# Fitting a helical minibinder to ribosomal protein bL9

This site on the large ribosomal subunit protein bL9 posed a problem of mixed chemistry. Aliphatic and aromatic side chains lay among amides, exposed backbone and charged groups, so a binder had to cover greasy surface without stranding the polar atoms beside it.

The target sequence: MQVILLDKVVHLGNIGDQVNVKSGFARNFLIPQGKAVMATKANIEYFEARRAELEAKAAEVLAAAQARAAKLAELGSVTIASKAGDEGRLFGSITTRDVADAVTAAGVEVAKSEVRLSTGPIRTLGDHEVKFQLHGEVFATINVIVVAE

The starting minibinder, 78 residues long: DSEEDEEDLKEFLKDMIQMIKTQIKKYKKVQKKIKKILEEEDFNEEEIIEIIRDFLFKFTLMLNTMKQDKKDFIEKFQ

All structures and outcomes here came from comparing computer predictions of the interface, and none was measured. Each mutant was built on the best design so far, called the working design.

## 1. Lys26 to Trp, Val30 to Ala, Phe57 to Met

With these three swaps, the binder was predicted to be a tighter partner. On binder helix 1, Lys26 had only grazed target Gly34, whereas Trp lay against both Gly34 and Leu6. Position 30 made no lasting contact either way. On helix 2, Met57 kept target Tyr46 and Arg50 but lost Phe47, and elsewhere binder Thr22 stopped packing against target Pro32. The broad indole plausibly outweighed these losses, though it was not tested alone. All three swaps were carried forward.

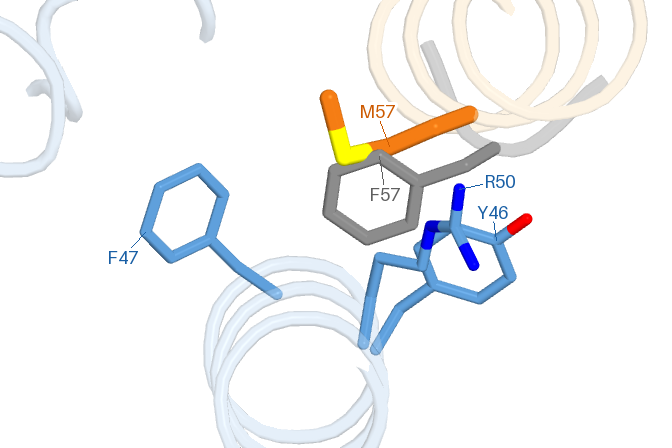
Phe57 to Met, with the old side chain gray, the new one orange, and target Tyr46, Phe47 and Arg50 blue. The close-ups each come from a single predicted structure, whose polar contacts are dashed; only those that persist from model to model count as bonds in the text.

## 2. Leu61 to Ile, Asp69 to Gln

This pair fell far short of the working design in predicted binding. Binder Leu61 had nestled against target Val37, Asn43 and Tyr46, while Asp69 formed a salt bridge with target Arg27. The mutant could not be placed reliably, so awkward branching at 61 and the lost charge at 69 both remained possible causes.

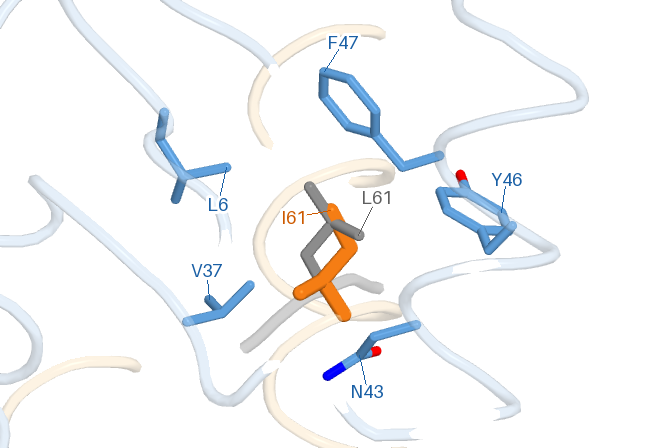
Leu61 to Ile, beside target Leu6, Val37, Asn43, Tyr46 and Phe47.

## 3. Asp42 to Asn

The modelled interaction kept about the strength of the working design. Neither side chain at this binder loop position held a steady target contact, which probably explained the indifference. The swap was not kept.

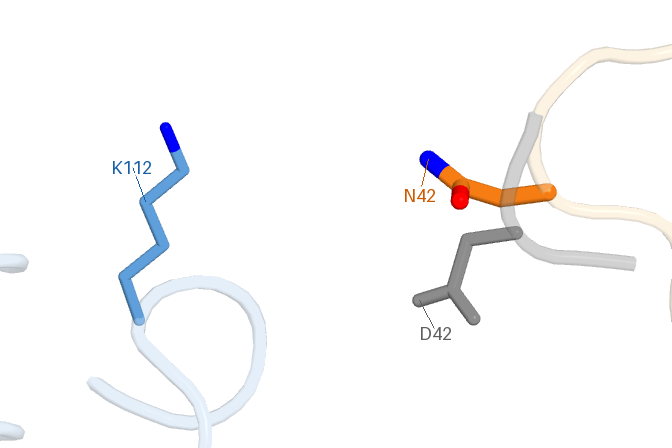
Asp42 to Asn, shown with target Lys112.

## 4. Asn64 to Tyr

For computed binding, the result was a large loss. Binder Asn64, on helix 2, had rested against target Asn43 and hydrogen-bonded to it. No trustworthy arrangement emerged with Tyr, whose bulky ring perhaps could not reproduce that close pairing of amides.

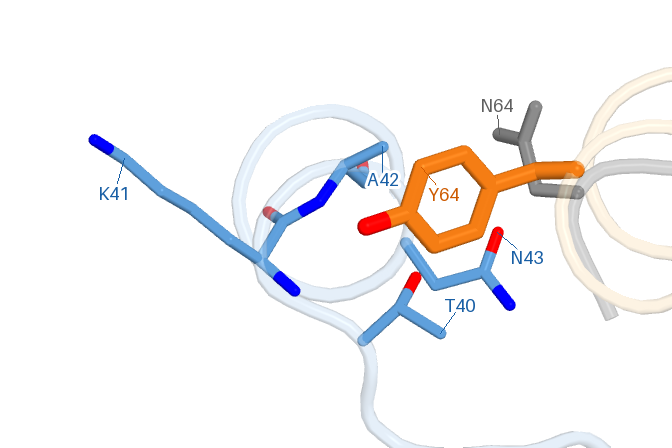
Asn64 to Tyr, overlaid on the earlier design's pose near target Thr40, Lys41, Ala42 and Asn43.

## 5. Leu56 to Ile, Thr60 to Phe, Asp72 to Ser

These helix 2 swaps were expected to give the target a looser partner. Position 56 still only brushed target Tyr46, Phe60 leaned on that ring as Thr had, and Ser72 gave up a faint contact with target Arg27. Such small changes did not clearly explain the loss.

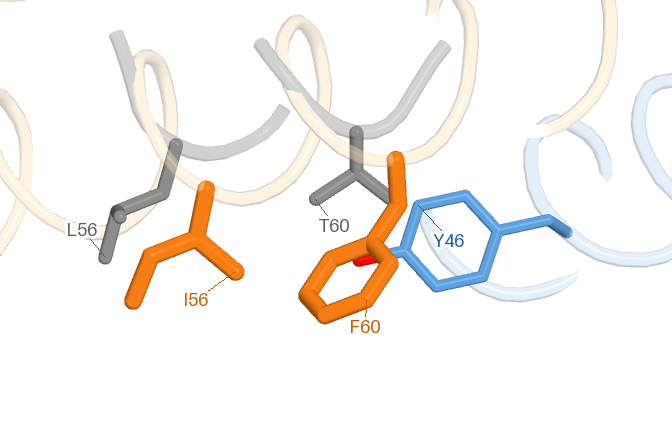
Thr60 to Phe and Leu56 to Ile, next to target Tyr46.

## 6. Gln18 to Tyr, Met19 to Asn, Met62 to Ile

In the prediction, this set badly underperformed the working design. Binder Gln18 had touched target Pro32 and hydrogen-bonded to its backbone, while the two methionines, one from each helix, covered target Ile31. The mutant had no dependable binding geometry. Disturbing that hydrophobic cover was a likely cost, but inseparable from the change at 18.

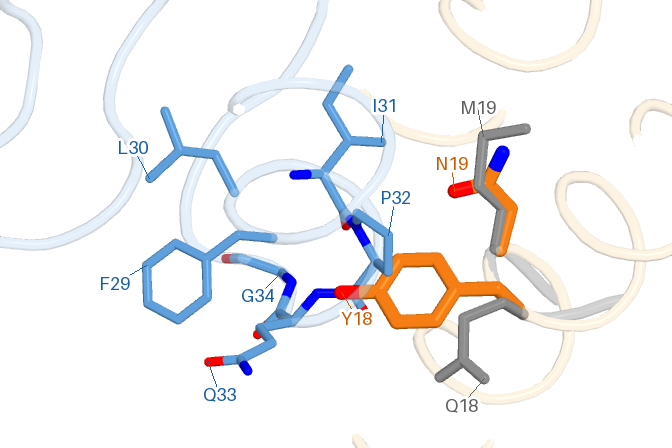
Gln18 to Tyr and Met19 to Asn, overlaid on the earlier pose around target Ile31, Pro32 and Gln33.

## 7. Thr65 to Leu

The computed interaction lost much of its strength. Binder Thr65, on helix 2, had packed against target Ile31 and Met38 while hydrogen-bonding to the Met38 backbone and to Asn43. With Leu the placement became uncertain, presumably because it was larger and had no hydroxyl for those polar partners.

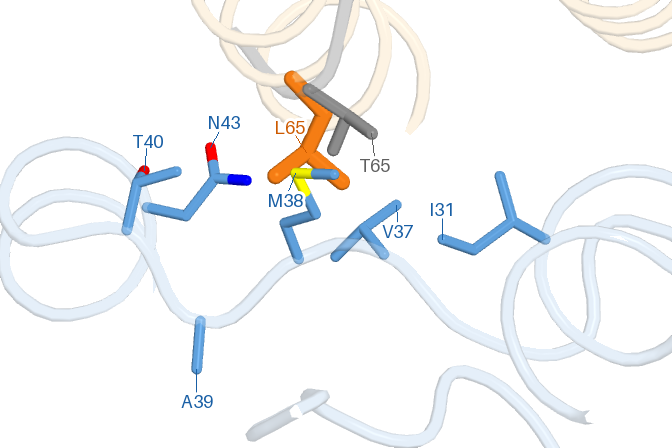
Thr65 to Leu, overlaid on the earlier pose near target Ile31, Val37, Met38 and Asn43.

## 8. Met57 to Phe

Predicted binding showed a gain over the working design. Restoring the original Phe recovered target Phe47 while keeping Tyr46 and Arg50, although binder Arg53 no longer lay against target Arg50. Fuller coverage of the aromatic patch seemed the reason, and suggested that the first mutant had advanced despite its Met. Phe57 joined Trp26 and Ala30 in the working design.

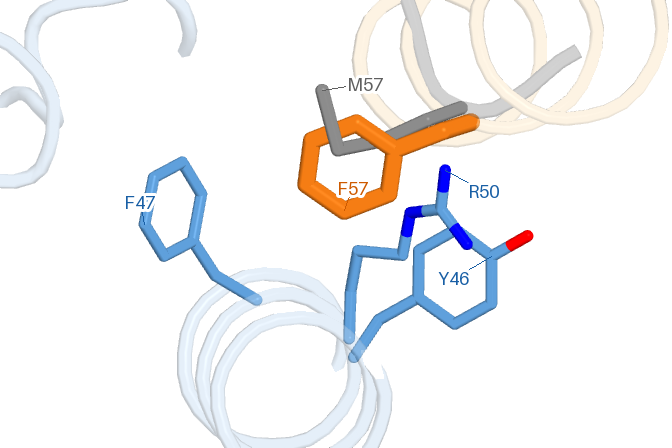
Met57 to Phe, facing target Tyr46, Phe47 and Arg50.

## 9. Gln18 to Val, Arg53 to Gln, Asn64 to Tyr

Together, these swaps made a far looser predicted partner. Binder Gln18 had contacted target Pro32, Arg53 had paired with target Glu53 despite the like charge of nearby Arg50, and Asn64 had bonded to target Asn43. No convincing complex emerged. Tyr64 had done similar damage alone, so little could be concluded about its companions.

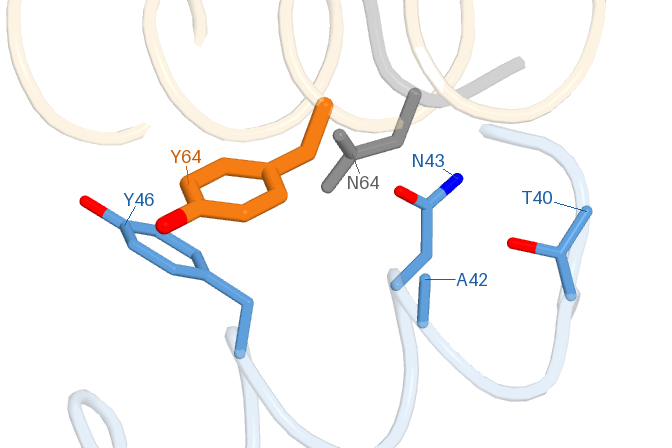
Asn64 to Tyr, with target Thr40, Ala42, Asn43 and Tyr46.

## 10. Asp15 to Asn, Phe57 to Leu

This pair outperformed the working design in modelled binding. On helix 1, Asp15 had scarcely reached target Arg27, but Asn hydrogen-bonded to that residue's backbone and to Asn28, and touched Pro32. An amide can donate hydrogen bonds where a carboxylate cannot, which may have suited this spot. Leu57 retained all three of Phe's partners.

Binder Glu11 also gained a hydrogen bond to target Asn28, Arg53 again lay against target Arg50, and Asp72 formed a salt bridge with target Arg27. Both swaps were carried forward, their separate contributions unknown.

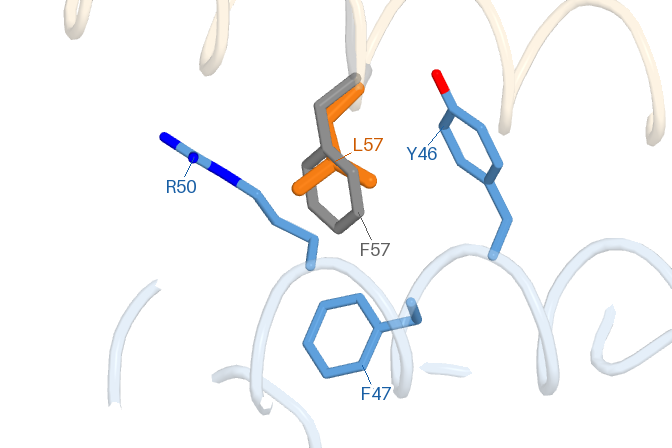
Phe57 to Leu, against target Tyr46, Phe47 and Arg50.

## 11. Met19 to Leu, Glu50 to Asp

The predicted interaction weakened relative to the working design. Leu19 still covered target Ile31. On helix 2, however, Glu50 had bridged target Arg50 and Lys57, and the shorter Asp reached only Lys57. The hydrogen bonds from binder Glu11 and Asn15 also vanished, so the cost may have been spread over both helices.

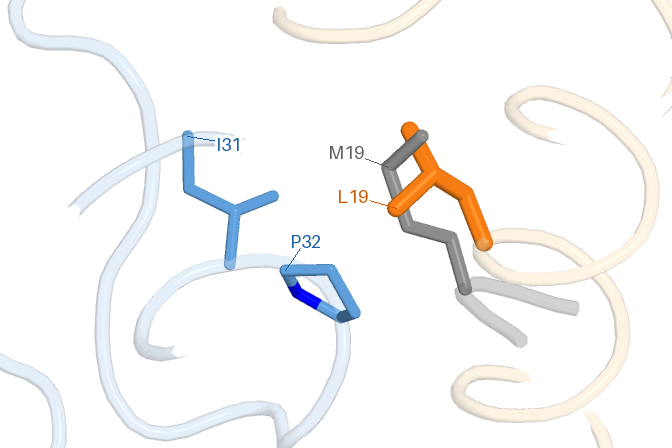
Met19 to Leu, beside target Ile31 and Pro32.

## 12. Glu50 to Tyr, Leu61 to Asn

The outcome for modelled binding was a steep loss. Tyr50 traded both salt bridges for contact with target Leu54. Asn61 kept target Val37 and Asn43, including the bond from its own backbone to Asn43, but lost Tyr46 and Phe47. A polar amide was probably a poor substitute for Leu beside those rings, though neither swap was isolated.

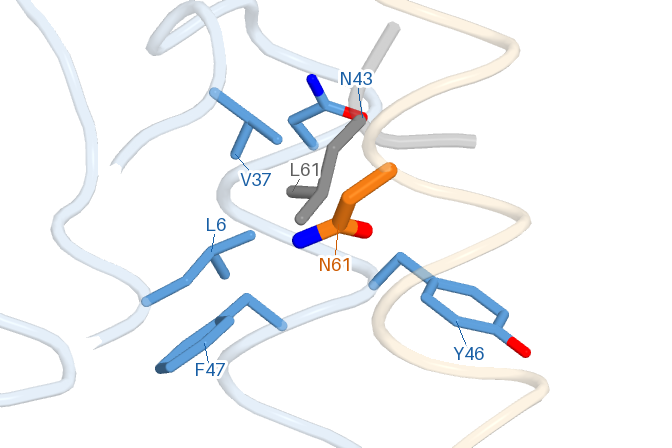
Leu61 to Asn, among target Leu6, Val37, Asn43, Tyr46 and Phe47.

## 13. Asn64 to Gln

With this swap, the binder was predicted to be an essentially unchanged partner. Gln preserved the hydrogen bond to target Asn43, suggesting that the position tolerated extra length if the amide remained. The working design kept Asn.

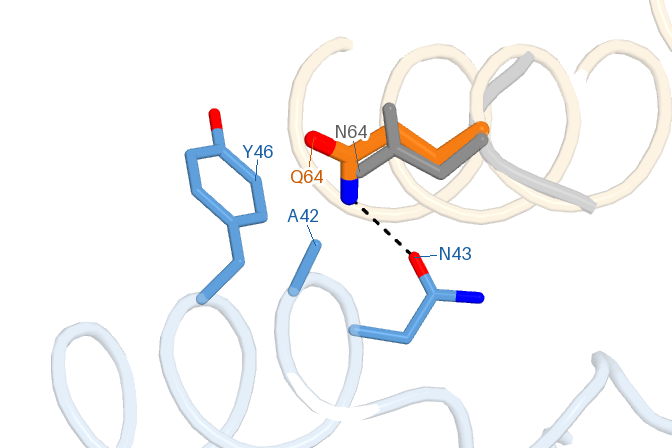
Asn64 to Gln, near target Ala42, Asn43 and Tyr46.

## 14. Asn15 to Asp, Leu57 to Met, Thr60 to Glu

This set trailed far behind the working design in computed binding. Asp15 lost Asn's hydrogen bonds and its contact with target Pro32, and binder Glu11 let go of target Asn28. Met57 again missed target Phe47, while Glu60 put a charge against target Tyr46. Any of these could have hurt, and added packing between binder Asn64 and target Asn43 evidently did not compensate.

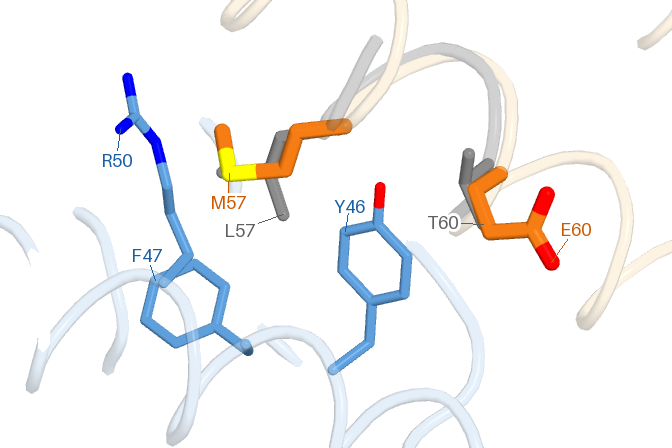
Leu57 to Met and Thr60 to Glu, with target Tyr46, Phe47 and Arg50.

## 15. Thr65 to Phe

The modelled interaction became much weaker. As with Leu, the binder found no reliable seat. Phe could not replace Thr's hydrogen bonds to target Asn43 and the Met38 backbone, and its ring may also have crowded the site.

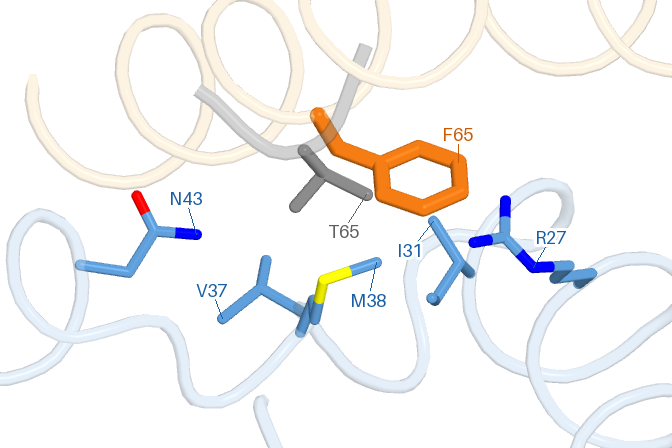
Thr65 to Phe, among target Arg27, Ile31, Val37, Met38 and Asn43.

## 16. Trp26 to Tyr

For predicted binding, this was a loss against the working design. Tyr only skimmed target Leu6 and Gly34, where Trp had packed. Spanning these loop residues apparently took the larger ring system.

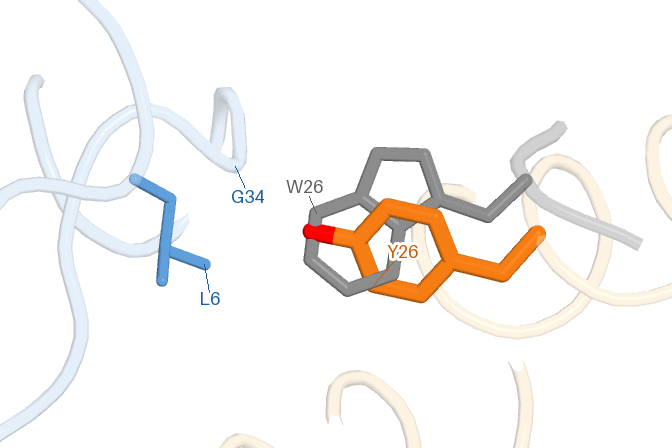
Trp26 to Tyr, beside target Leu6 and Gly34.

## 17. Glu50 to Leu

This swap was expected to leave the binder about as tight a partner as before. Leu surrendered the salt bridges to target Arg50 and Lys57 and hardly reached Leu54, while binder Glu41 gained a bridge to target Lys112. Either the original bridges were worth little or the new one offset them. Glu50 stayed.

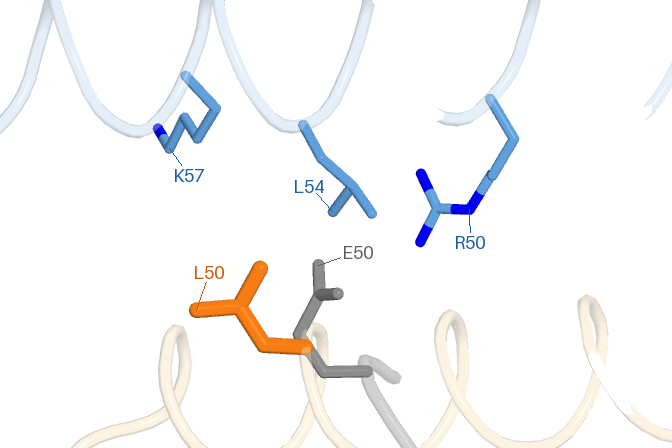
Glu50 to Leu, near target Arg50, Leu54 and Lys57.

## What the target wanted

The best design overall came from mutant 10: DSEEDEEDLKEFLKNMIQMIKTQIKWYKKAQKKIKKILEEEDFNEEEIIEIIRDFLLKFTLMLNTMKQDKKDFIEKFQ

It carried Asp15 to Asn, Lys26 to Trp, Val30 to Ala and Phe57 to Leu. Its interface was confidently modelled, and its predicted binding was far better than that of the start.

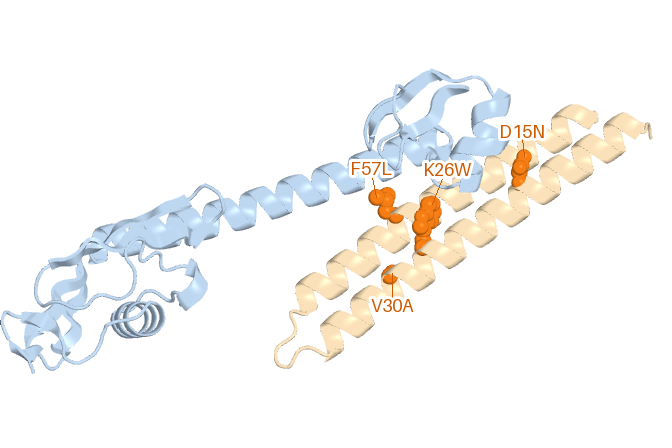
The final complex, with the target pale blue, the binder pale orange and side chains differing from the start as orange spheres.

The predictions favored hydrophobic cover from both binder helices: Trp26 over target Leu6 and Gly34, Met19 and Met62 around target Ile31, and Leu61 with Leu or Phe at 57 against target Tyr46 and Phe47. Alongside these they favored neutral hydrogen-bonding groups: Thr65 for the target's Met38 backbone and Asn43, Asn or Gln at 64 for target Asn43, and Asn15 for the target's Arg27 backbone and Asn28. The evidence for binder positions 15, 19, 61 and 62 came only from combined swaps, while the charges at 42 and 50 appeared replaceable.

The clearest choices to avoid, according to the predictions, were Met at 57, Tyr in place of Trp26 and, above all, Tyr at 64 or a bulky hydrophobic residue at 65.